Designing a nanobody against a PH domain-containing protein from Romboutsia maritimum

How does a binder grip a surface made mostly of beta strands, where greasy side chains lie right beside charged and polar ones? It has to cover the former without stranding the latter, and find partners for exposed backbone groups as well. That is the problem posed by our site on a PH domain-containing protein from Romboutsia maritimum, and our binder is a nanobody. Every verdict on binding, like every structure here, comes from prediction rather than measurement.

The target sequence: MRKNTIVLKYKNEHSSTFKKSEIMNFEELKDWVESILNGKHTIENMIIKFAGRPKMVLVDRSEIRQIEILETRQIDVLV

The starting nanobody: QVQLVESGGGPVEAGGSLRLSCAASGRTFSRRYYAWFRQAPGKEREFLSVLNLNGGSPSIADSVKGRFTMSRDPAKITVYLQMNGLKPEDTAVYYCAAGRLRGGIVVFEDDDQDDWGQGTQVTVSS

Structure prediction before any mutation:
């Protein structure tokens, strides 16, 4: 089972899409968002490290309005 | 542009302590998150800690939790890294960075030199 994409939608109407292939610590990010969805206590700031480039992103839990965990469906879309 | 000046590095014996400072000036209005990174020769830049200058607790990387702490002085627009129990593997150039707010996230990109100080060398001898 490959859940490989996380979409975070923020209170200011912006969103971010994080793909497993692009994120060094994707499993840590996934565990963090799943804890939020299950109502568990979590750290407030998640640090996301991008693969192959010198970029880091901080996400503040309090700014998240909606979380989606998706599987990439490239094979499912043949058109 | 924001300007960041690190200080407080230098040689130190293993087991010792240092306190690094990073003073921010210039266009600091929208810059609330400040972070410490380090880079040893031949290695990628490593995240150490981040805090919101205006409140809340810092986030500290697991690799240094218990030895390093981060603090702030909002009146001076300055953040600090207290480093205790230093080891030879802590030898690196230590950088301060100011995060950019983009769309509800805070971004630190090391290819934007304006967001980073020039670094301060920490050398830990055994």
């Amino acid at each position: 089972m490959r859940k490989n994409t996380i979409v975070l939608k923020y209170k200011n109407e912006h969103s971010s899409t994080f793909k497993k292939s692009e994120i060094m610590n994707f499993e840590e990010l996934k565990d963090w968002v799943e804890s939020i969805l299950n109502g568990k206590h979590t750290i407030e700031n998640m640090i996301i490290k991008f693969a192959g480039r010198p970029k880091m992103v901080l996400v503040d839990r309090s700014e998240i309005r909606q979380i989606e965990i998706l599987e990439t469906r490239q094979i499912d879309v043949l058109v | 542009q924001v300007q960041l000046v690190e200080s407080g590095g230098g040689p130190v014996e293993a087991g010792g302590s240092l306190r690094l400072s990073c003073a921010a000036s210039g266009r600091t209005f929208s810059r609330r998150y400040y972070a410490w990174f380090r880079q040893a020769p031949g290695k990628e830049r490593e995240f150490l800690s981040v805090l919101n200058l205006n409140g809340g607790s810092p986030s500290i990387a697991d690799s240094v939790k218990g030895r390093f702490t981060m603090s702030r002085d909002p009146a001076k627009i300055t953040v600090y890294l207290q480093m205790n129990g230093l080891k030879p593997e802590d030898t690196a150039v230590y950088y301060c960075a100011a995060g950019r707010l983009r769309g509800g996230i805070v971004v630190f990109e090391d290819d934007d030199q304006d967001d980073w100080g020039q670094g301060t060398q920490v050398t830990v001898s055994s």

Numbering runs sequentially along each chain and follows no antibody scheme. At the start, the nanobody's CDR3 loop lies along a target strand, with Val106 and Phe108 making backbone hydrogen bonds to the target's Leu58 and Met56. Framework residues Phe37 and Phe47 cover that same methionine, while Tyr33 of CDR1 and Val50 of CDR2 meet the leucine. Each step makes one mutation in the parent, meaning the best nanobody so far, and is judged against it.

1. Does changing valine 106 to isoleucine leave binding intact? Yes, it is predicted to be essentially untouched. This CDR3 residue keeps its backbone hydrogen bond and its packing with the target's Leu58, and the neighbouring Val107 now meets the target's Val57. The extra carbon seems to fit without adding much, so the parent stays.

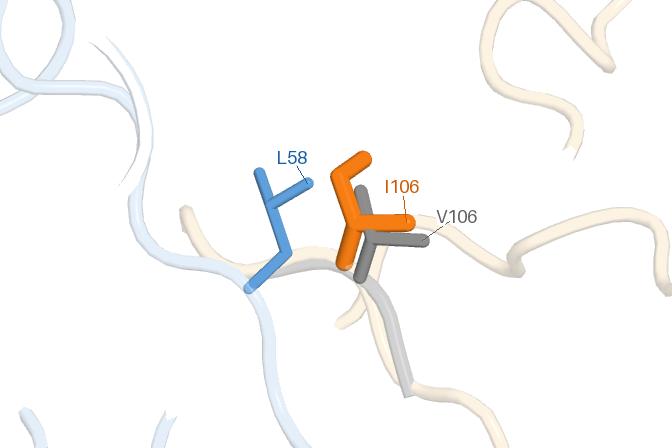
Valine 106 to isoleucine beside the target's Leu58, with the old side chain in gray, the new one in orange and the target in blue. These views use one predicted model apiece and draw its polar contacts as dashes; the discussion ignores those that don't recur across predictions.

2. Is there any binding penalty from glycine 103 to serine? None is predicted, and no bonus either. The CDR3 glycine only grazes the target's Tyr10, Asn12 and His14, whereas serine settles against His14. That small contact apparently counts for little, and glycine remains.

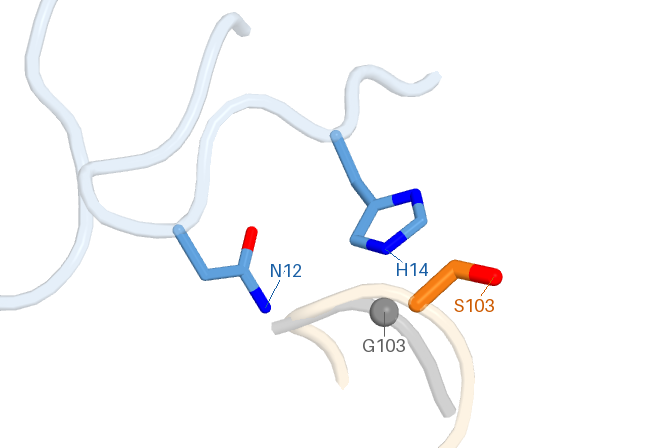
Glycine 103 to serine, with the target's Asn12 and His14.

3. What would you predict for complex formation when we change asparagine 54 to arginine? It is computed to be about the same. Neither side chain makes lasting contact with the target from this CDR2 position, so the added length and charge presumably have nothing to act on. The parent is unchanged.

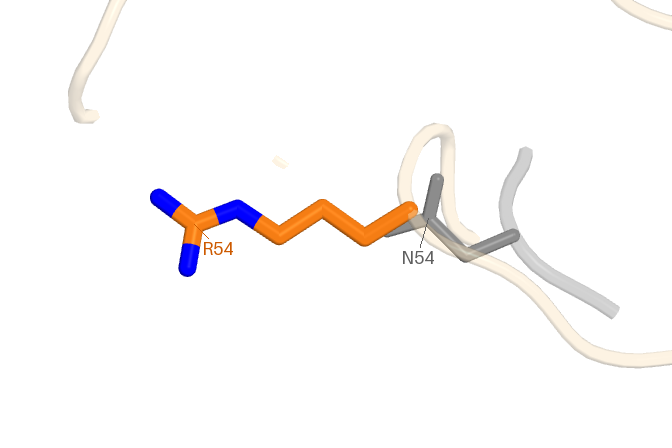
Asparagine 54 to arginine, with no target residue near enough to be drawn.

4. Does valine 106 to leucine raise, lower or preserve binding? It lowers predicted binding, and the mutation is dropped. Valine pairs with the backbone of the target's Leu58 and rests against that residue, but the leucine variant cannot be placed reliably, leaving no new contacts to inspect. Since isoleucine is tolerated and is the same size, shape is a likelier culprit than bulk.

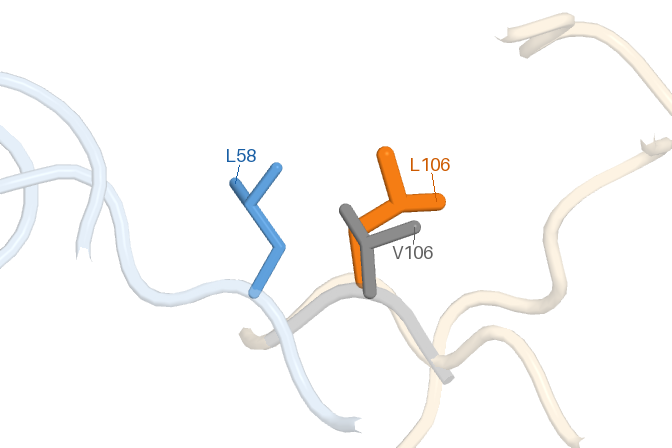
Valine 106 to leucine, with the target's Leu58.

5. Is binding still intact after serine 59 to arginine? Yes, the prediction hardly moves. In CDR2, serine merely brushes the target's Asn45. Arginine hydrogen bonds to that residue's backbone, forms a salt bridge with the target's Glu28 and lies against its Ile47. The cost of ordering and desolvating a long, charged side chain may cancel these gains. Serine stays.

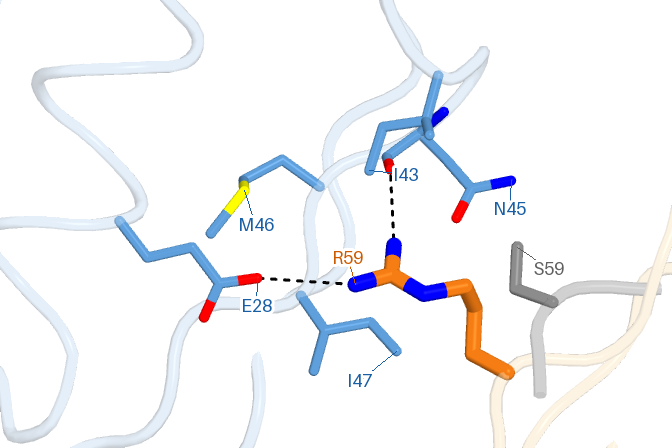
Serine 59 to arginine, with the target's Glu28, Ile43, Asn45, Met46 and Ile47.

6. Do we pay a binding penalty for glycine 103 to histidine? The prediction shows neither penalty nor bonus. Where glycine skims the surface, histidine both leans on the target's His14 and hydrogen bonds to it. As with serine, engaging His14 seems to bring no net return, so we keep the parent.

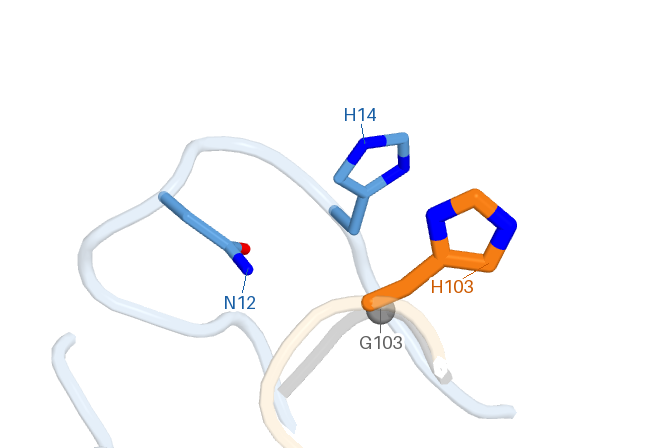
Glycine 103 to histidine, with the target's Asn12 and His14.

7. How should phenylalanine 108 to arginine affect complex formation? It is predicted to disfavour it. The CDR3 phenylalanine makes a backbone hydrogen bond with the target's Met56, and the variant has no dependable placement. Arginine could in principle make the same bond, so that contact alone does not explain the loss. Perhaps a charge is unwelcome near the nonpolar patch around Met56. Phenylalanine is retained.

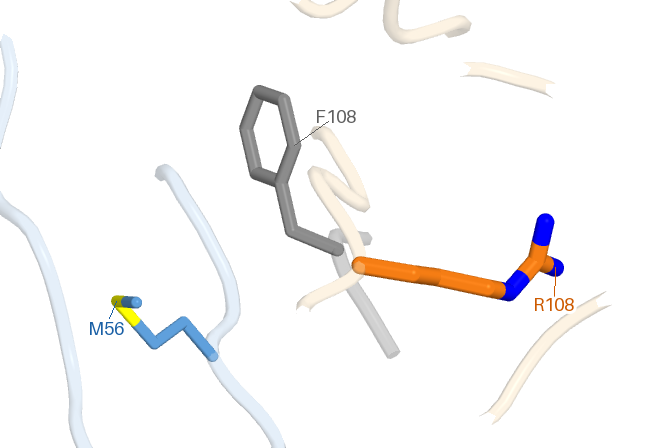
Phenylalanine 108 to arginine, with the target's Met56.

8. Will tyrosine 33 to serine raise binding, lower it or preserve it? It is predicted to preserve it. The CDR1 tyrosine lies on the target's Leu58 and hydrogen bonds to its Asp60, while serine holds no steady contact. Elsewhere, the nanobody's Ile105 gains the target's Val59, and the nanobody's Phe47 loses the target's Met56. The contacts do not make clear why this costs so little. With no improvement, tyrosine stays.

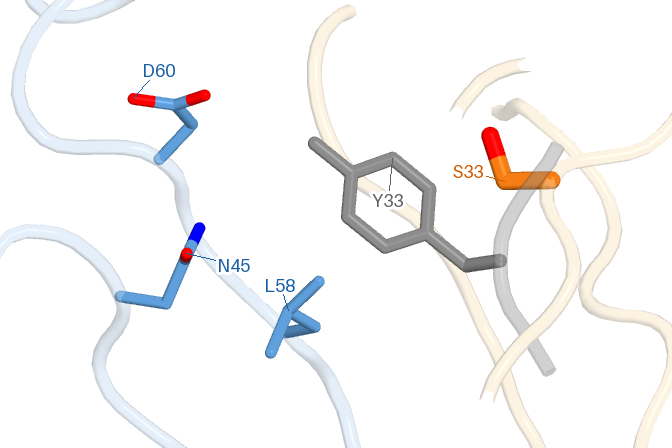
Tyrosine 33 to serine, with the target's Asn45, Leu58 and Asp60.

9. Does valine 106 to tyrosine leave binding intact? Yes, and it is predicted to improve it. Tyrosine keeps the backbone bond and packing with the target's Leu58 and extends to its Asp60, while the nanobody's Val50 gains contact with the target's Ile47. A flat ring with a polar tip plausibly suits this border between greasy and acidic surface better than valine, isoleucine or leucine. This variant becomes the parent.

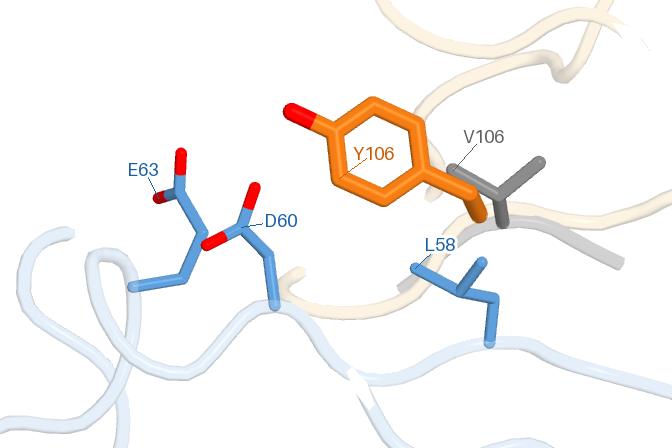
Valine 106 to tyrosine, with the target's Leu58, Asp60 and Glu63.

10. Any binding penalty from asparagine 52 to isoleucine? Yes, a large one is predicted. This CDR2 asparagine hydrogen bonds to the target's Glu44, and with isoleucine no trustworthy arrangement of the complex emerges. A hydrocarbon side chain cannot donate that bond and may leave the carboxylate poorly solvated. We keep asparagine.

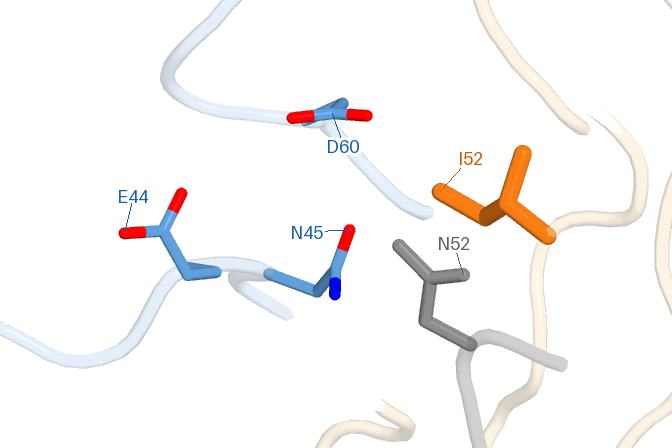
Asparagine 52 to isoleucine, with the target's Glu44, Asn45 and Asp60.

11. What do you expect tyrosine 33 to leucine to do to complex formation? It is predicted to disfavour it strongly. In this parent, tyrosine rests against the target's Asn45, Leu58 and Asp60 and hydrogen bonds to the aspartate, whereas the leucine variant cannot be positioned with confidence. Lost contacts may not be the whole story, since serine is tolerated, albeit in the earlier parent. A branched, greasy group may fit badly among these polar neighbours. Leucine is rejected.

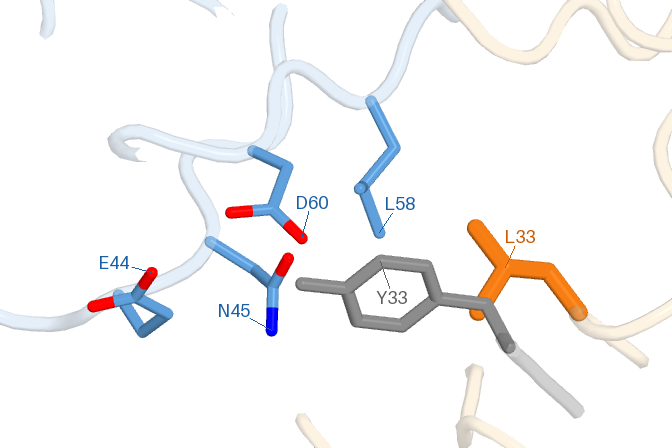
Tyrosine 33 to leucine, with the target's Glu44, Asn45, Leu58 and Asp60.

12. Does binding rise, fall or hold with tyrosine 33 to tryptophan? It holds, according to the prediction. Tryptophan reproduces tyrosine's packing and its hydrogen bond to the target's Asp60, and also reaches the target's Glu44. One aromatic hydrogen-bond donor appears to stand in for another without advantage, so the parent stands.

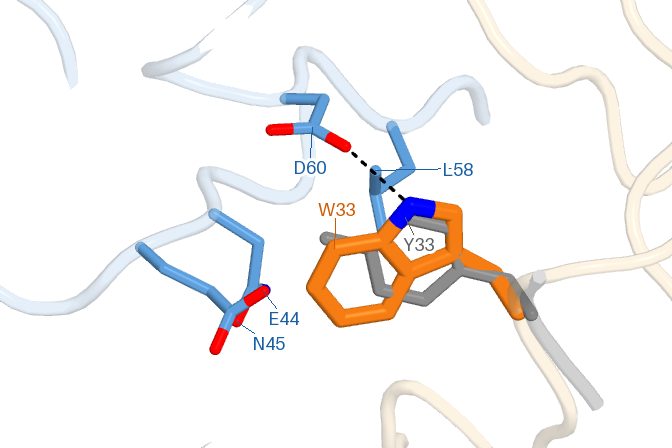
Tyrosine 33 to tryptophan, with the target's Glu44, Asn45, Leu58 and Asp60.

13. Can we change glycine 103 to leucine and leave binding intact? No, predicted binding is impaired. In the current parent, the glycine backbone hydrogen bonds to the target's Asn12. Leucine trades that bond for contact with the target's His14, and the nanobody's Glu109 comes to rest on the target's Lys55. The bulky side chain may shift the loop. Serine and histidine, tried in the earlier parent, have no such bond to lose. Glycine stays.

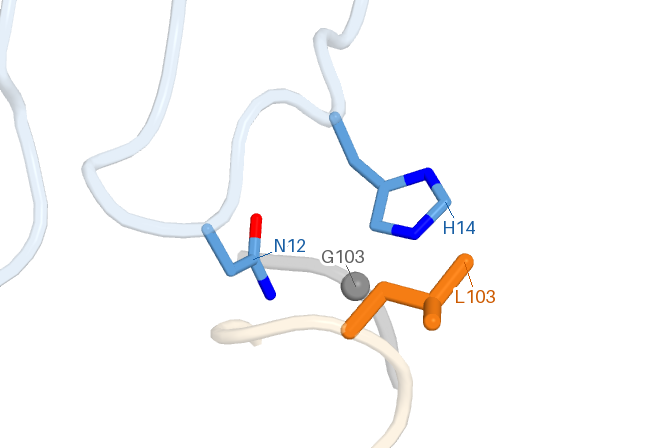
Glycine 103 to leucine, with the target's Asn12 and His14.

14. Does tyrosine 33 to lysine carry a binding penalty? Yes, a penalty is predicted. Lysine still lies against the target's Leu58 and Asp60, forms a salt bridge with the latter and hydrogen bonds to the target's Asn45. But the nanobody's Val50 exchanges the target's Ile47 for Asn45, and the nanobody's Gly103 loses its bond to the target's Asn12. These wider changes may outweigh the charge pairing, and the parent is kept.

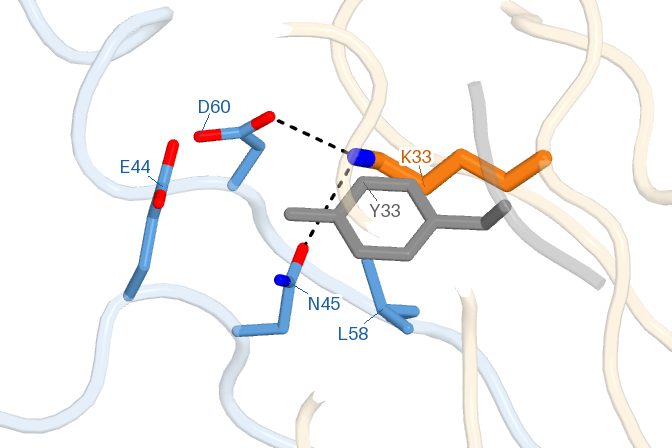
Tyrosine 33 to lysine, with the target's Glu44, Asn45, Leu58 and Asp60.

15. What is your forecast for complex formation after glutamate 109 to aspartate? It is predicted to be favoured. In this parent, the CDR3 glutamate has no stable target partner. Aspartate forms a salt bridge with the target's Arg53 and sits against its Lys55. The charge is the same, so the shorter side chain probably presents it better to this basic patch. The new parent carries both Tyr106 and Asp109.

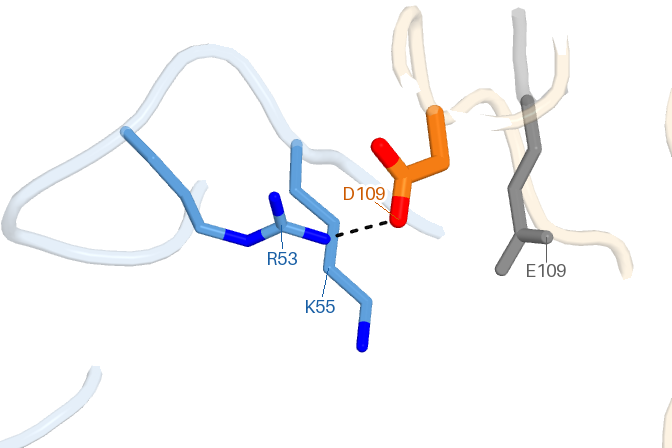
Glutamate 109 to aspartate, with the target's Arg53 and Lys55.

16. Is binding raised, lowered or preserved by tyrosine 33 to aspartate? It is lowered sharply in the prediction. Tyrosine covers the target's Leu58 and Asp60 and hydrogen bonds to the latter, while the variant yields no reliable complex. Repulsion between the new carboxylate and Asp60 is a reasonable inference, and one that would not apply to neutral serine. Tyrosine remains.

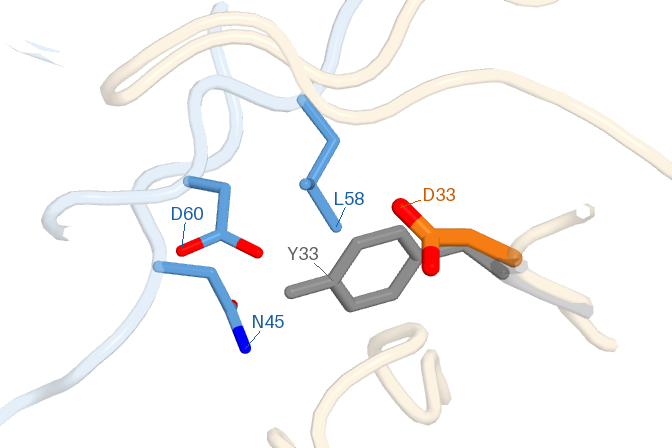
Tyrosine 33 to aspartate, laid onto the parent's pose, with the target's Asn45, Leu58 and Asp60.

17. Does isoleucine 105 to glutamate leave binding intact? Yes, and it is predicted to improve it greatly. The CDR3 isoleucine touches the target's Tyr10 and Val57. Glutamate gives up Tyr10, keeps Val57, and lies against the target's Ser16 and Phe18, hydrogen bonding to the serine. Its methylene groups seem to preserve nonpolar contact while its carboxylate finds a partner that isoleucine cannot use. This mutation is carried forward.

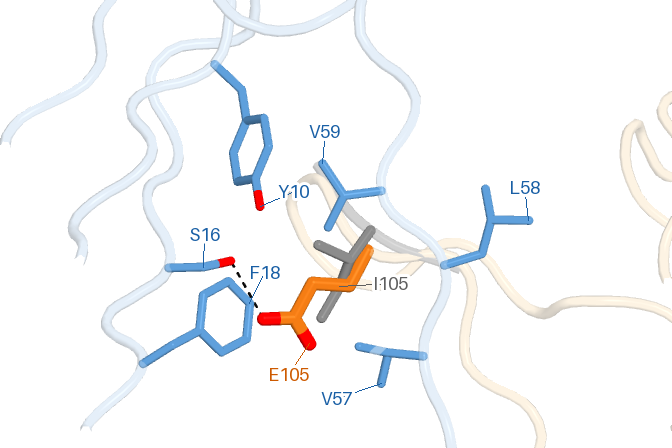
Isoleucine 105 to glutamate, with target residues including Tyr10, Ser16, Phe18 and Val57.

The best design overall combines valine 106 to tyrosine, glutamate 109 to aspartate and isoleucine 105 to glutamate, all in CDR3. It is predicted to bind far better than the starting nanobody, and its interface is modelled with confidence.

The final sequence: QVQLVESGGGPVEAGGSLRLSCAASGRTFSRRYYAWFRQAPGKEREFLSVLNLNGGSPSIADSVKGRFTMSRDPAKITVYLQMNGLKPEDTAVYYCAAGRLRGGEYVFDDDDQDDWGQGTQVTVSS

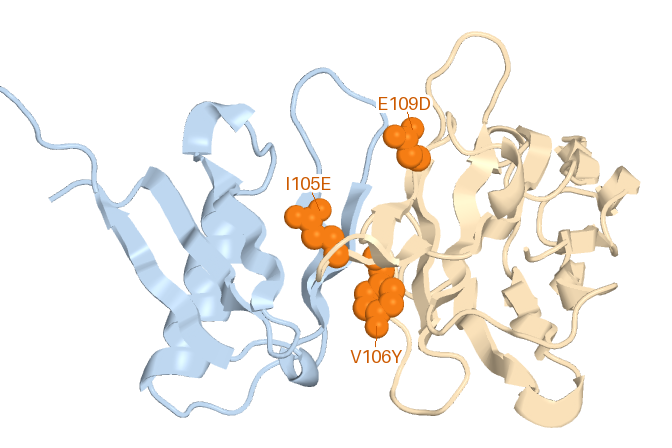
The whole final complex, with the target in pale blue, the nanobody in pale orange and the side chains that differ from the start as orange spheres.

So what does this target want from a binder? The predictions favour a CDR3 whose backbone pairs with the target's Leu58 and Met56 through positions 106 and 108, with the nanobody's Phe37, Phe47 and Val50 covering the target's nonpolar Ile47, Met56 and Leu58. Around that core, they favour side chains that combine packing with a well-placed polar end. Glutamate at 105 reaches the target's Ser16, and tyrosine at 106 hydrogen bonds to the target's Glu63 in the final complex. Aspartate is preferred to glutamate at 109, although its salt bridge does not persist in the final model, so the reason is uncertain.

The predictions also favour keeping the nanobody's Asn52, Gly103 and Phe108, with tyrosine or tryptophan at 33, where serine is tolerated in the starting design. They argue against leucine at 33, 103 or 106, isoleucine at 52, arginine at 108, and lysine or aspartate at 33. Extra contacts from arginine at 59, or from serine or histidine at 103, bring no predicted gain, so a new contact is best judged together with what it costs the rest of the interface.